# Nanobody substitutions against a DUF192 domain-containing protein

The target is a DUF192 domain-containing protein from Pseudomonadota.

Target sequence: MRGGRVHFFDGARRVAGLAAQRTETLLERSRGLLGRDPLAAGDGLLITPCNAVHTFGMGYPIDLVYVARDRRVRKIVSGLRPRRLSWCPGAHAVLELAAGAAARLQLNEGLRMEWCDHA

Starting nanobody, numbered sequentially along the chain: QVQLQESGGGLVQAGGSLRLSCAASGSIFGIDLMGWYRQAPGKEREFVATITGGGTIDYADSVKGRFTISRDNAKNTVYLQMNSLKPEDTAVYYCAVLAIDISESDKLGLYWGQGTQVTVSS

Computed backbone of the complex, before any changes:
């Protein structure tokens, strides 16, 4: 895992940001949040490269933000419940958030997502 | 590329049995999850059963006790043993595989089979 921030842009204007962890290994990508405590409302897990997640074995819902290779938000899934499979053809990364966070940050399809390592 | 080959569908009388198979092949580093979904005409695709690489199994309530999922990790193959079949089990059954694809820079991706028809007559 690598720590940093995710920022969302509407054109040149930054409209949201949050602290996140980014996956670095195959095992991290496969496990995601499995066996971990729920994310804090202001934290995210960026899984990349990835276009699908599952919630079998999880005990709580999550929000998902699918991002294509051009860094554009392609799909947002709000409140994905346990025992589900979710995917987005053409996505290259998935940002996992606490349930409700995508709405609180007012995220929408078409925003550009940028990753920044912590400074 | 990851490719899925489903087999084992067909026509069977109510109360009968079928065994579905789905073999995953190609540029696979590892498989995180294998499962079965089904879609009846005019309905949405629905969950049937899943099995993870660690052996965790889950079933839809409508099939518990009648269907058994298993996998052979050496062959990257998932099976669905379907017993006590009912007409309402009639559907196209799809294999779903969540796998790390070496040819896609080790991307974790979802792959679907093309589906196999199961028809249960009364």
């Amino acid at each position: 895992m690598r720590g940093g921030r995710v920022h969302f842009f509407d054109g040149a204007r930054r409209v949201a940001g949050l602290a996140a962890q980014r996956t670095e290994t195959l095992l991290e990508r496969s496990r995601g949040l499995l066996g971990r405590d729920p994310l804090a409302a202001g934290d995210g897990l960026l899984i990349t490269p990835c276009n699908a997640v599952h919630t079998f074995g999880m005990g709580y819902p999550i929000d998902l933000v699918y991002v294509a290779r051009d860094r554009r938000v392609r799909k947002i899934v709000s409140g994905l419940r346990p025992r589900r499979l979710s995917w987005c053809p053409g996505a290259h990364a998935v940002l996992e958030l606490a349930a409700g966070a995508a709405a609180r940050l007012q995220l929408n399809e078409g925003l550009r997502m940028e990753w920044c390592d912590h400074a | 590329q990851v490719q899925l080959q489903e087999s084992g569908g067909g026509l069977v009388q109510a109360g009968g049995s079928l065994r579905l198979s789905c073999a995953a092949s190609g540029s696979i580093f590892g498989i995180d999850l294998m499962g079965w979904y089904r879609q009846a005409p005019g309905k949405e695709r629905e969950f049937v059963a899943t099995i993870t690489g660690g052996g965790t199994i889950d079933y839809a309530d409508s099939v518990k006790g009648r269907f058994t999922i298993s996998r052979d990790n050496a062959k990257n193959t998932v099976y669905l043993q379907m017993n006590s079949l009912k007409p309402e089990d009639t559907a196209v059954y799809y294999c779903a595989v969540l796998a790390i694809d070496i040819s896609e820079s080790d991307k974790l991706g979802l792959y679907w089979g093309q589906g196999t028809q199961v028809t249960v007559s009364s």

All structures and binding outcomes here are computed predictions, not experimental measurements.

## Variant 1: D58E and I102V

In the nanobody's CDR2, D58 lay against target F56 and formed a salt bridge with target R83, while I102 in CDR3 had no consistent contact. With D58E and I102V, predicted binding was essentially unchanged, and the starting design remained the current lead.

E58 preserved the same interactions, suggesting that the site accommodates a longer acidic side chain. V102 also stayed clear of the target.

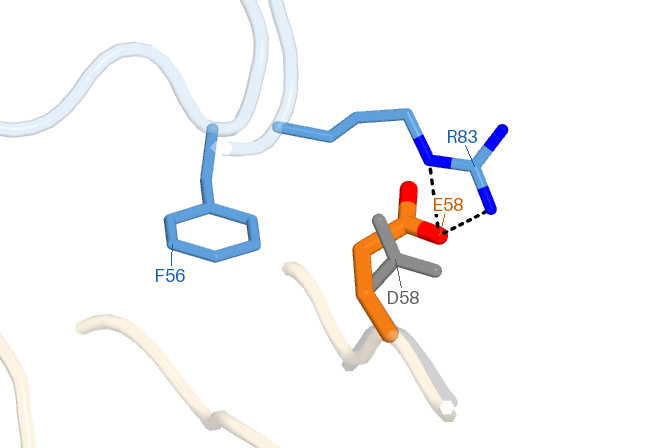
D58E beside target F56 and R83, with the old side chain gray, the new one orange and target residues blue. These views use one predicted model apiece and draw its polar contacts as dashes; the text goes by what most predictions agree on, which may be fewer bonds.

## Variant 2: D32S and T56I

CDR1 residue D32 touched target S30 and hydrogen-bonded to target H54; T56 in CDR2 had no steady partner. After D32S and T56I, predicted binding was stronger, and this variant became the current lead.

S32 kept the bond to H54 and added one to the S30 backbone, while I56 reached target G57. In CDR3, L98 gained contact with target V53 and L108 with target R29. A small, neutral hydroxyl may fit here better than a carboxylate, and isoleucine offers more nonpolar surface, but either substitution could account for the gain.

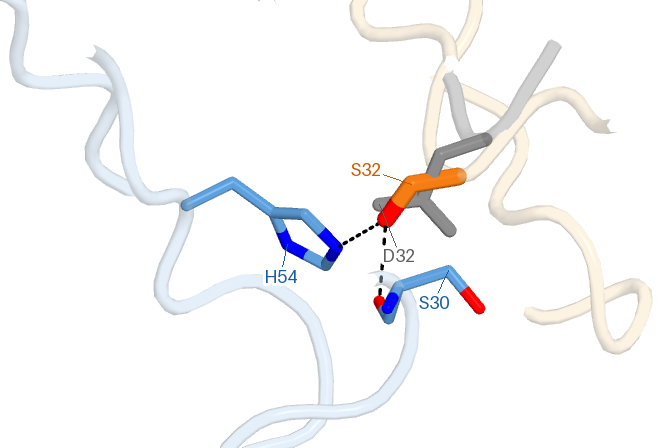
D32S with target S30 and H54.

## Variant 3: I100V and G109N

Within CDR3, I100 rested on target L26, and G109 only grazed target N51. The combination of I100V and G109N scored level with the current lead and was not kept.

V100 still reached L26, and N109 hydrogen-bonded to N51. Among other shifts, nanobody T52 met target F56, while nanobody L98 lost target H54. An added hydrogen bond need not help, perhaps because exposed polar groups already bond well with water.

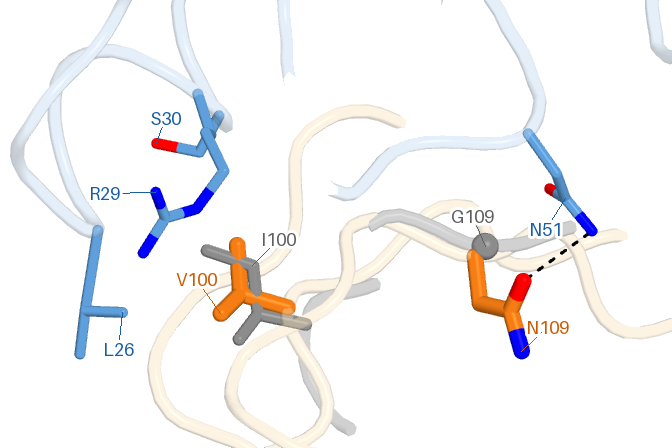
I100V and G109N with target L26, R29, S30 and N51.

## Variant 4: Y59P and L108I

The backbone of CDR2 residue Y59 hydrogen-bonded to target R83. L108 touched target R29 and C50 and made backbone-to-backbone bonds with target P49 and N51. Under Y59P and L108I, the modelled interface deteriorated, so both were dropped.

Both new residues retained these interactions. Nanobody L110 lost its backbone bond to target N51, but other contacts appeared, leaving no clear explanation. Proline and the beta-branched isoleucine both restrict the backbone, so strain is one possibility.

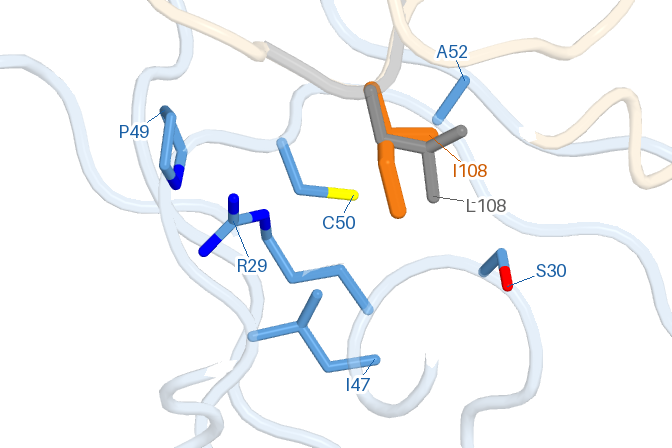
L108I among target R29, S30, I47, P49, C50 and A52.

## Variant 5: F29P and I56V

Nanobody F29, in CDR1, leaned on target L26, and nanobody I56 on target G57. F29P with I56V was predicted to be harmless but no improvement, leaving the current lead in place.

P29 still touched L26, whereas the shorter V56 lost steady contact. Neither the aromatic ring nor the contact with G57 therefore seemed essential.

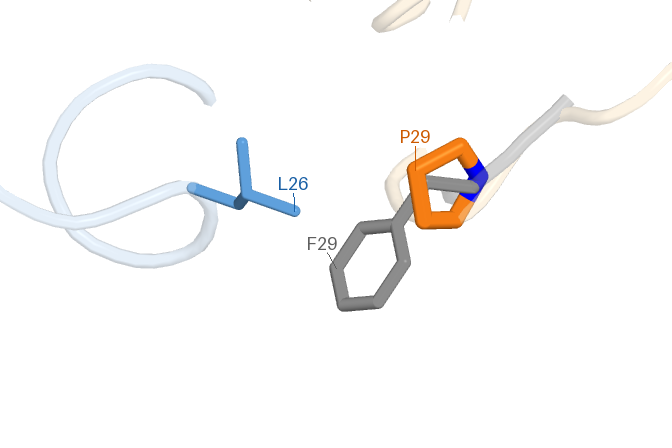
F29P next to target L26.

## Variant 6: F29K and L33V

This variant combined F29K, at the contact with target L26, and L33V, where the CDR1 leucine spanned target H54 and F56. It scored below the current lead and was set aside.

K29 maintained contact with L26, but V33 reached only H54, and nanobody S32 lost its hydrogen bond to that histidine. Valine was probably too short to cover F56, although the new lysine charge may also have mattered.

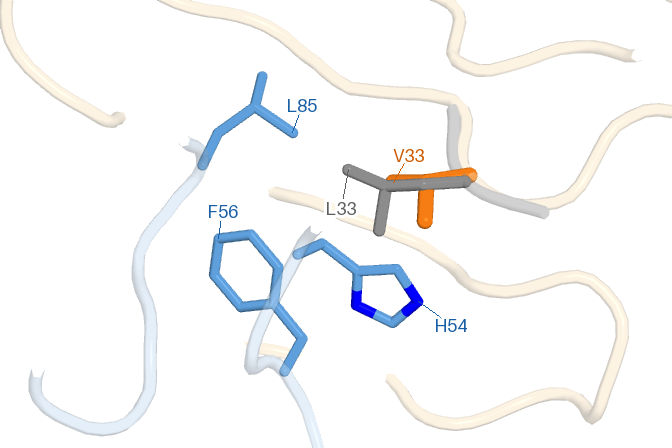
L33V with target H54, F56 and L85.

## Variant 7: L33T and K107N

L33T replaced the leucine lying across target H54 and F56, and K107N replaced a CDR3 lysine resting along target P49 and C50. Predicted binding was much weaker, and neither was retained.

Like valine, T33 touched H54 but missed F56. N107 stayed against P49 and hydrogen-bonded to the C50 backbone, while nanobody L110 lost its bond to target N51. Both substitutions exchanged nonpolar surface for shorter polar groups, a plausible cost beside aromatic and proline rings.

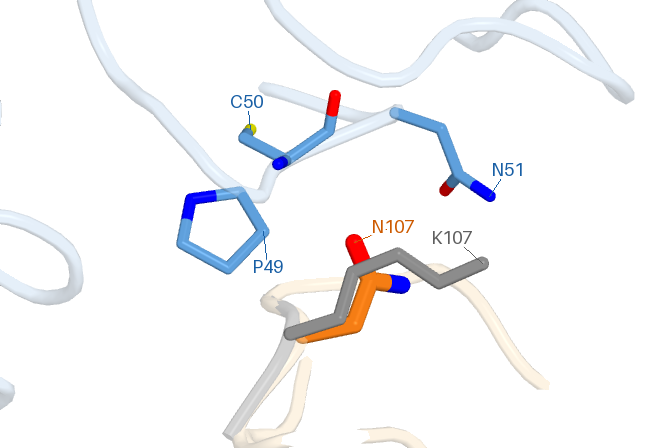
K107N with target P49, C50 and N51.

## Variant 8: L33P and L108F

The substitutions L33P and L108F altered the leucine against target H54 and F56 and the leucine against target R29 and C50. The modelled interface deteriorated sharply, and the current lead stood.

F108 preserved the backbone pairing and additionally reached target S30. P33 missed F56, nanobody S32 lost its hydrogen bonds, and nanobody I56 left target G57. Every replacement of L33 had lost F56, suggesting that leucine's reach matters, though each came with a second substitution.

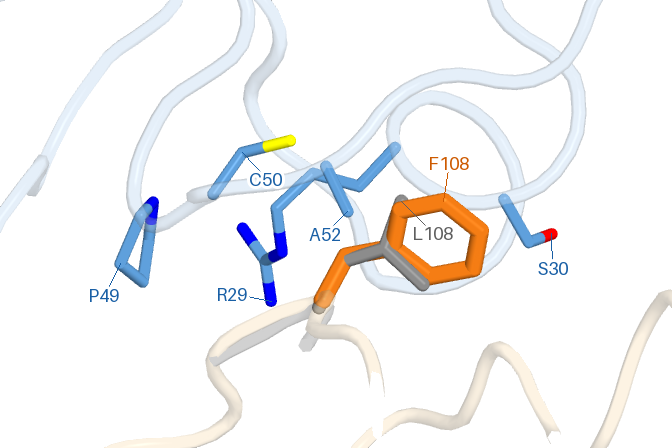
L108F among target R29, S30, P49, C50 and A52.

## Variant 9: I100V and G109R

I100V again shortened the side chain on target L26, now alongside G109R at the glycine skimming target N51. Predicted binding held steady, and the pair was not adopted.

V100 touched L26 and target S30, and R109 lay against N51. With glycine, asparagine and arginine faring alike, nanobody position 109 appeared permissive.

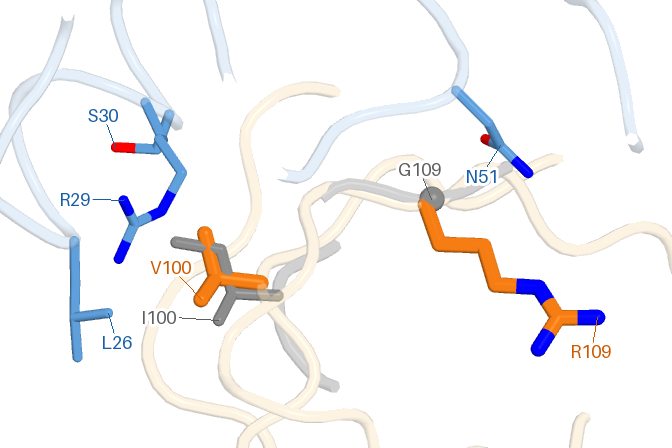
I100V and G109R with target L26, R29, S30 and N51.

## Variant 10: I56Y and D58I

In CDR2, I56 met target G57, and D58 touched target F56 while pairing with target R83. Together, I56Y and D58I scored far below the current lead and were discarded.

Y56 contacted F56 instead of G57. I58 touched F56 and R83 but could form no salt bridge. Nanobody S32 and Y59 also lost their hydrogen bonds to the target. The bulky tyrosine, the loss of polarity beside R83, or both may have unsettled the interface.

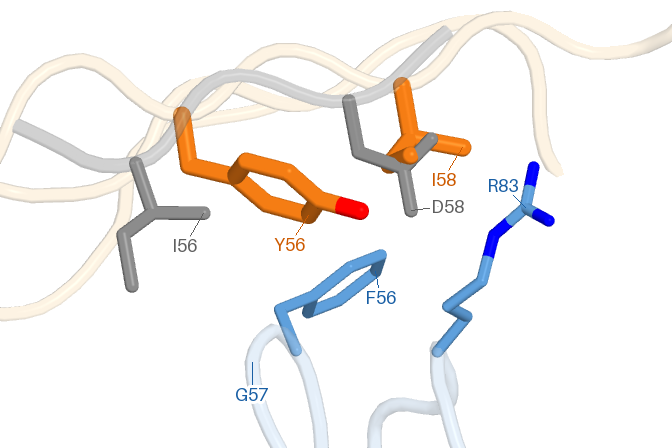
D58I and I56Y with target F56, G57 and R83.

## Variant 11: S32Q and T52I

Nanobody S32 hydrogen-bonded to target H54 and the target S30 backbone, and T52 in CDR2 touched H54. S32Q with T52I made no appreciable difference to predicted binding and was not carried forward.

Q32 kept the bond to S30 and lay against H54 without bonding to it. I52 extended to target F56, while contacts with target G57, V53 and R29 were lost elsewhere. The gains and losses may have balanced.

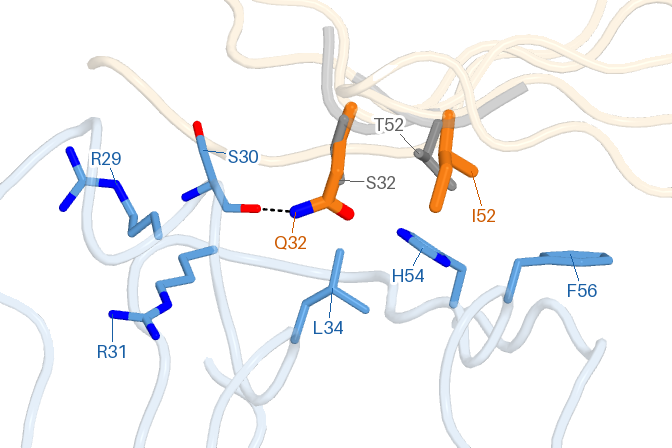
S32Q and T52I with target R29, S30, R31, L34, H54 and F56.

## Variant 12: S32D and Y59N

S32D restored the original aspartate in place of the serine bonded to target S30 and H54. Y59N changed the residue whose backbone bonded to target R83. The pair was predicted to be harmful, so the current lead was kept.

D32 bonded only to H54, and nanobody L98 lost target V53, undoing part of variant 2. This fitted a preference for a neutral residue at position 32. However, although N59 kept its backbone bond, both variants lacking Y59 had scored lower, so the tyrosine might also matter.

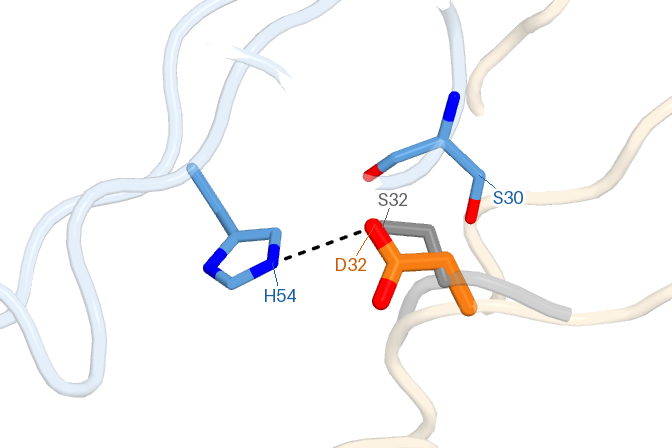
S32D with target S30 and H54.

## Variant 13: F29Y and T50E

Nanobody F29 contacted target L26, and T50 in CDR2 sat against target F56. With F29Y and T50E came far weaker predicted binding, and both were rejected.

Each new residue kept its partner, but nanobody S32 lost its bond to target H54, and contacts with target G57 and R29 lapsed. Tyrosine was a conservative change, so the likelier cause was glutamate, which placed a larger, charged group against a hydrophobic ring.

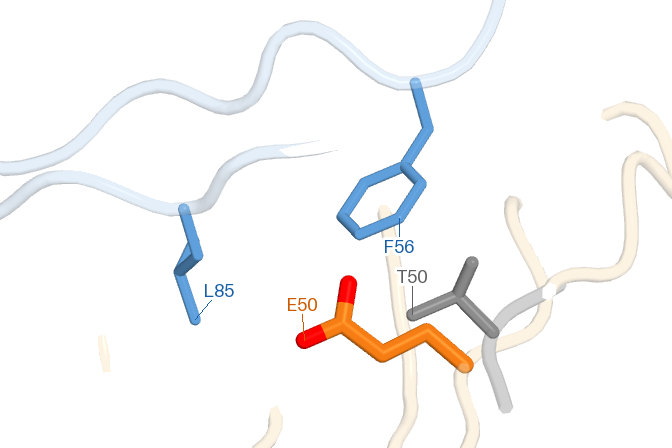
T50E with target F56 and L85.

## Variant 14: D58T and K107L

D58T removed the acid paired with target R83, and K107L replaced the lysine along target P49 and C50. This variant scored about the same as the current lead and did not replace it.

T58 still touched target F56 and R83, so the salt bridge appeared dispensable in this pairing and unlikely to explain variant 10 alone. L107 contacted P49, C50 and target N51, suggesting that lysine's hydrocarbon stem mattered more than its charge.

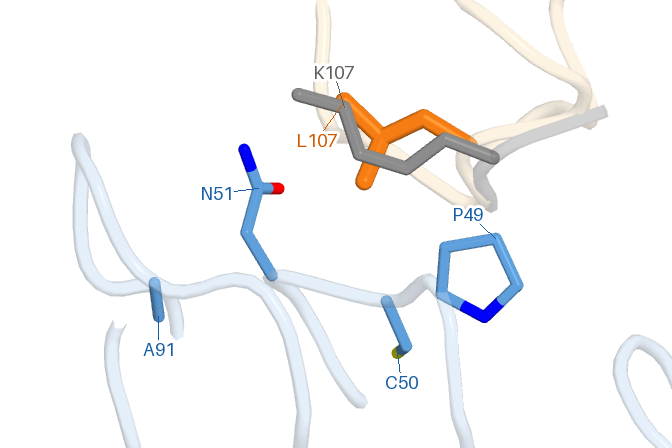
K107L with target P49, C50, N51 and A91.

## Variant 15: F29G and D106G

Both F29 in CDR1 and D106 in CDR3 touched target L26, and the D106 backbone hydrogen-bonded to target R29. With F29G and D106G, the modelled interface improved, making this the current lead.

G29 only brushed L26, and G106 kept the backbone bond. Nanobody L33 gained target L85, while nanobody K107 reached target N51 and bonded to the target A91 backbone. Nanobody L108 lost R29, and L110 its bond to N51. Removing bulk or charge beside L26 may have let the loops settle, though neither substitution was tested alone.

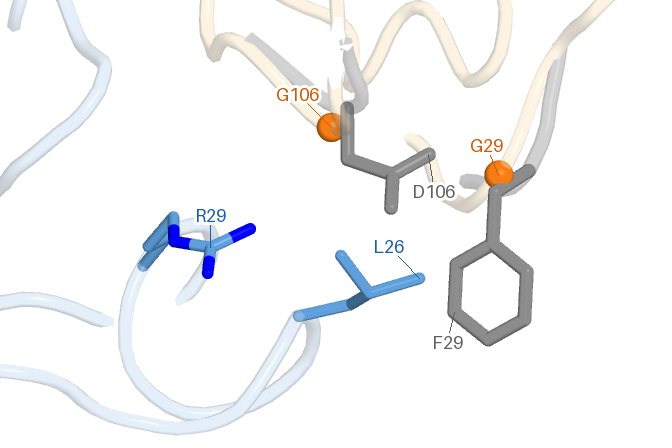
D106G and F29G with target L26 and R29.

## Variant 16: L98I and G106R

In CDR3, L98 covered target A52, V53 and H54, and G106 bonded through its backbone to target R29. L98I and G106R left predicted binding about where it was and were not kept.

I98 lost A52, while R106 regained target L26 and retained the backbone bond. The new L33 and K107 contacts of variant 15 disappeared. Since a large side chain was tolerated at position 106, shedding its negative charge may have mattered more than shedding bulk.

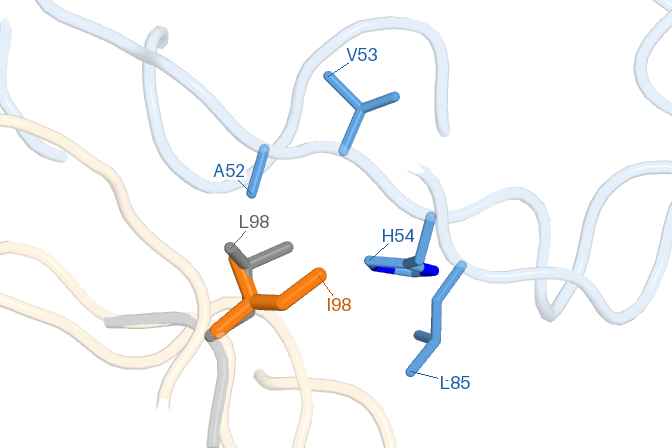
L98I with target A52, V53, H54 and L85.

## The final design and the target's preferences

Variant 15 was the best overall, carrying F29G, D32S, T56I and D106G. It scored far above the starting nanobody, with a confidently modelled interface.

Final sequence: QVQLQESGGGLVQAGGSLRLSCAASGSIGGISLMGWYRQAPGKEREFVATITGGGIIDYADSVKGRFTISRDNAKNTVYLQMNSLKPEDTAVYYCAVLAIDISESGKLGLYWGQGTQVTVSS

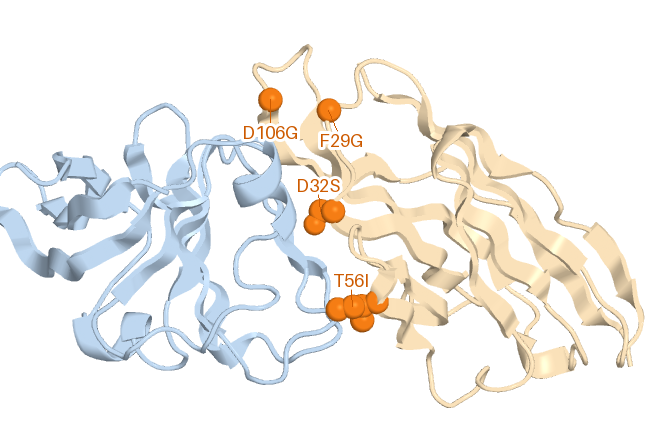
The final complex, with the target pale blue, the nanobody pale orange and the side chains that differ from the start as orange spheres.

The predictions favored uncharged, largely nonpolar cover for target H54, F56 and L85, supplied by nanobody L33, Y37, F47, T50, T52 and L98. Beside target S30 and H54, they favored a neutral hydrogen-bonding residue at position 32.

In CDR3, the best model paired the L108 backbone with target P49 and N51, placed L110 and framework W112 against target L85 and W87, and set I100 against target L26. Position 107 appeared to need hydrocarbon length, from lysine or leucine. Glycines at 29 and 106 were favored together, and aspartate, glutamate or threonine suited position 58 beside target R83.

With the caution that every substitution came in a pair, the predictions argued against shortening L33, charging position 50, restoring aspartate at 32, replacing Y59 or L108, and combining a bulky residue at 56 with a nonpolar one at 58.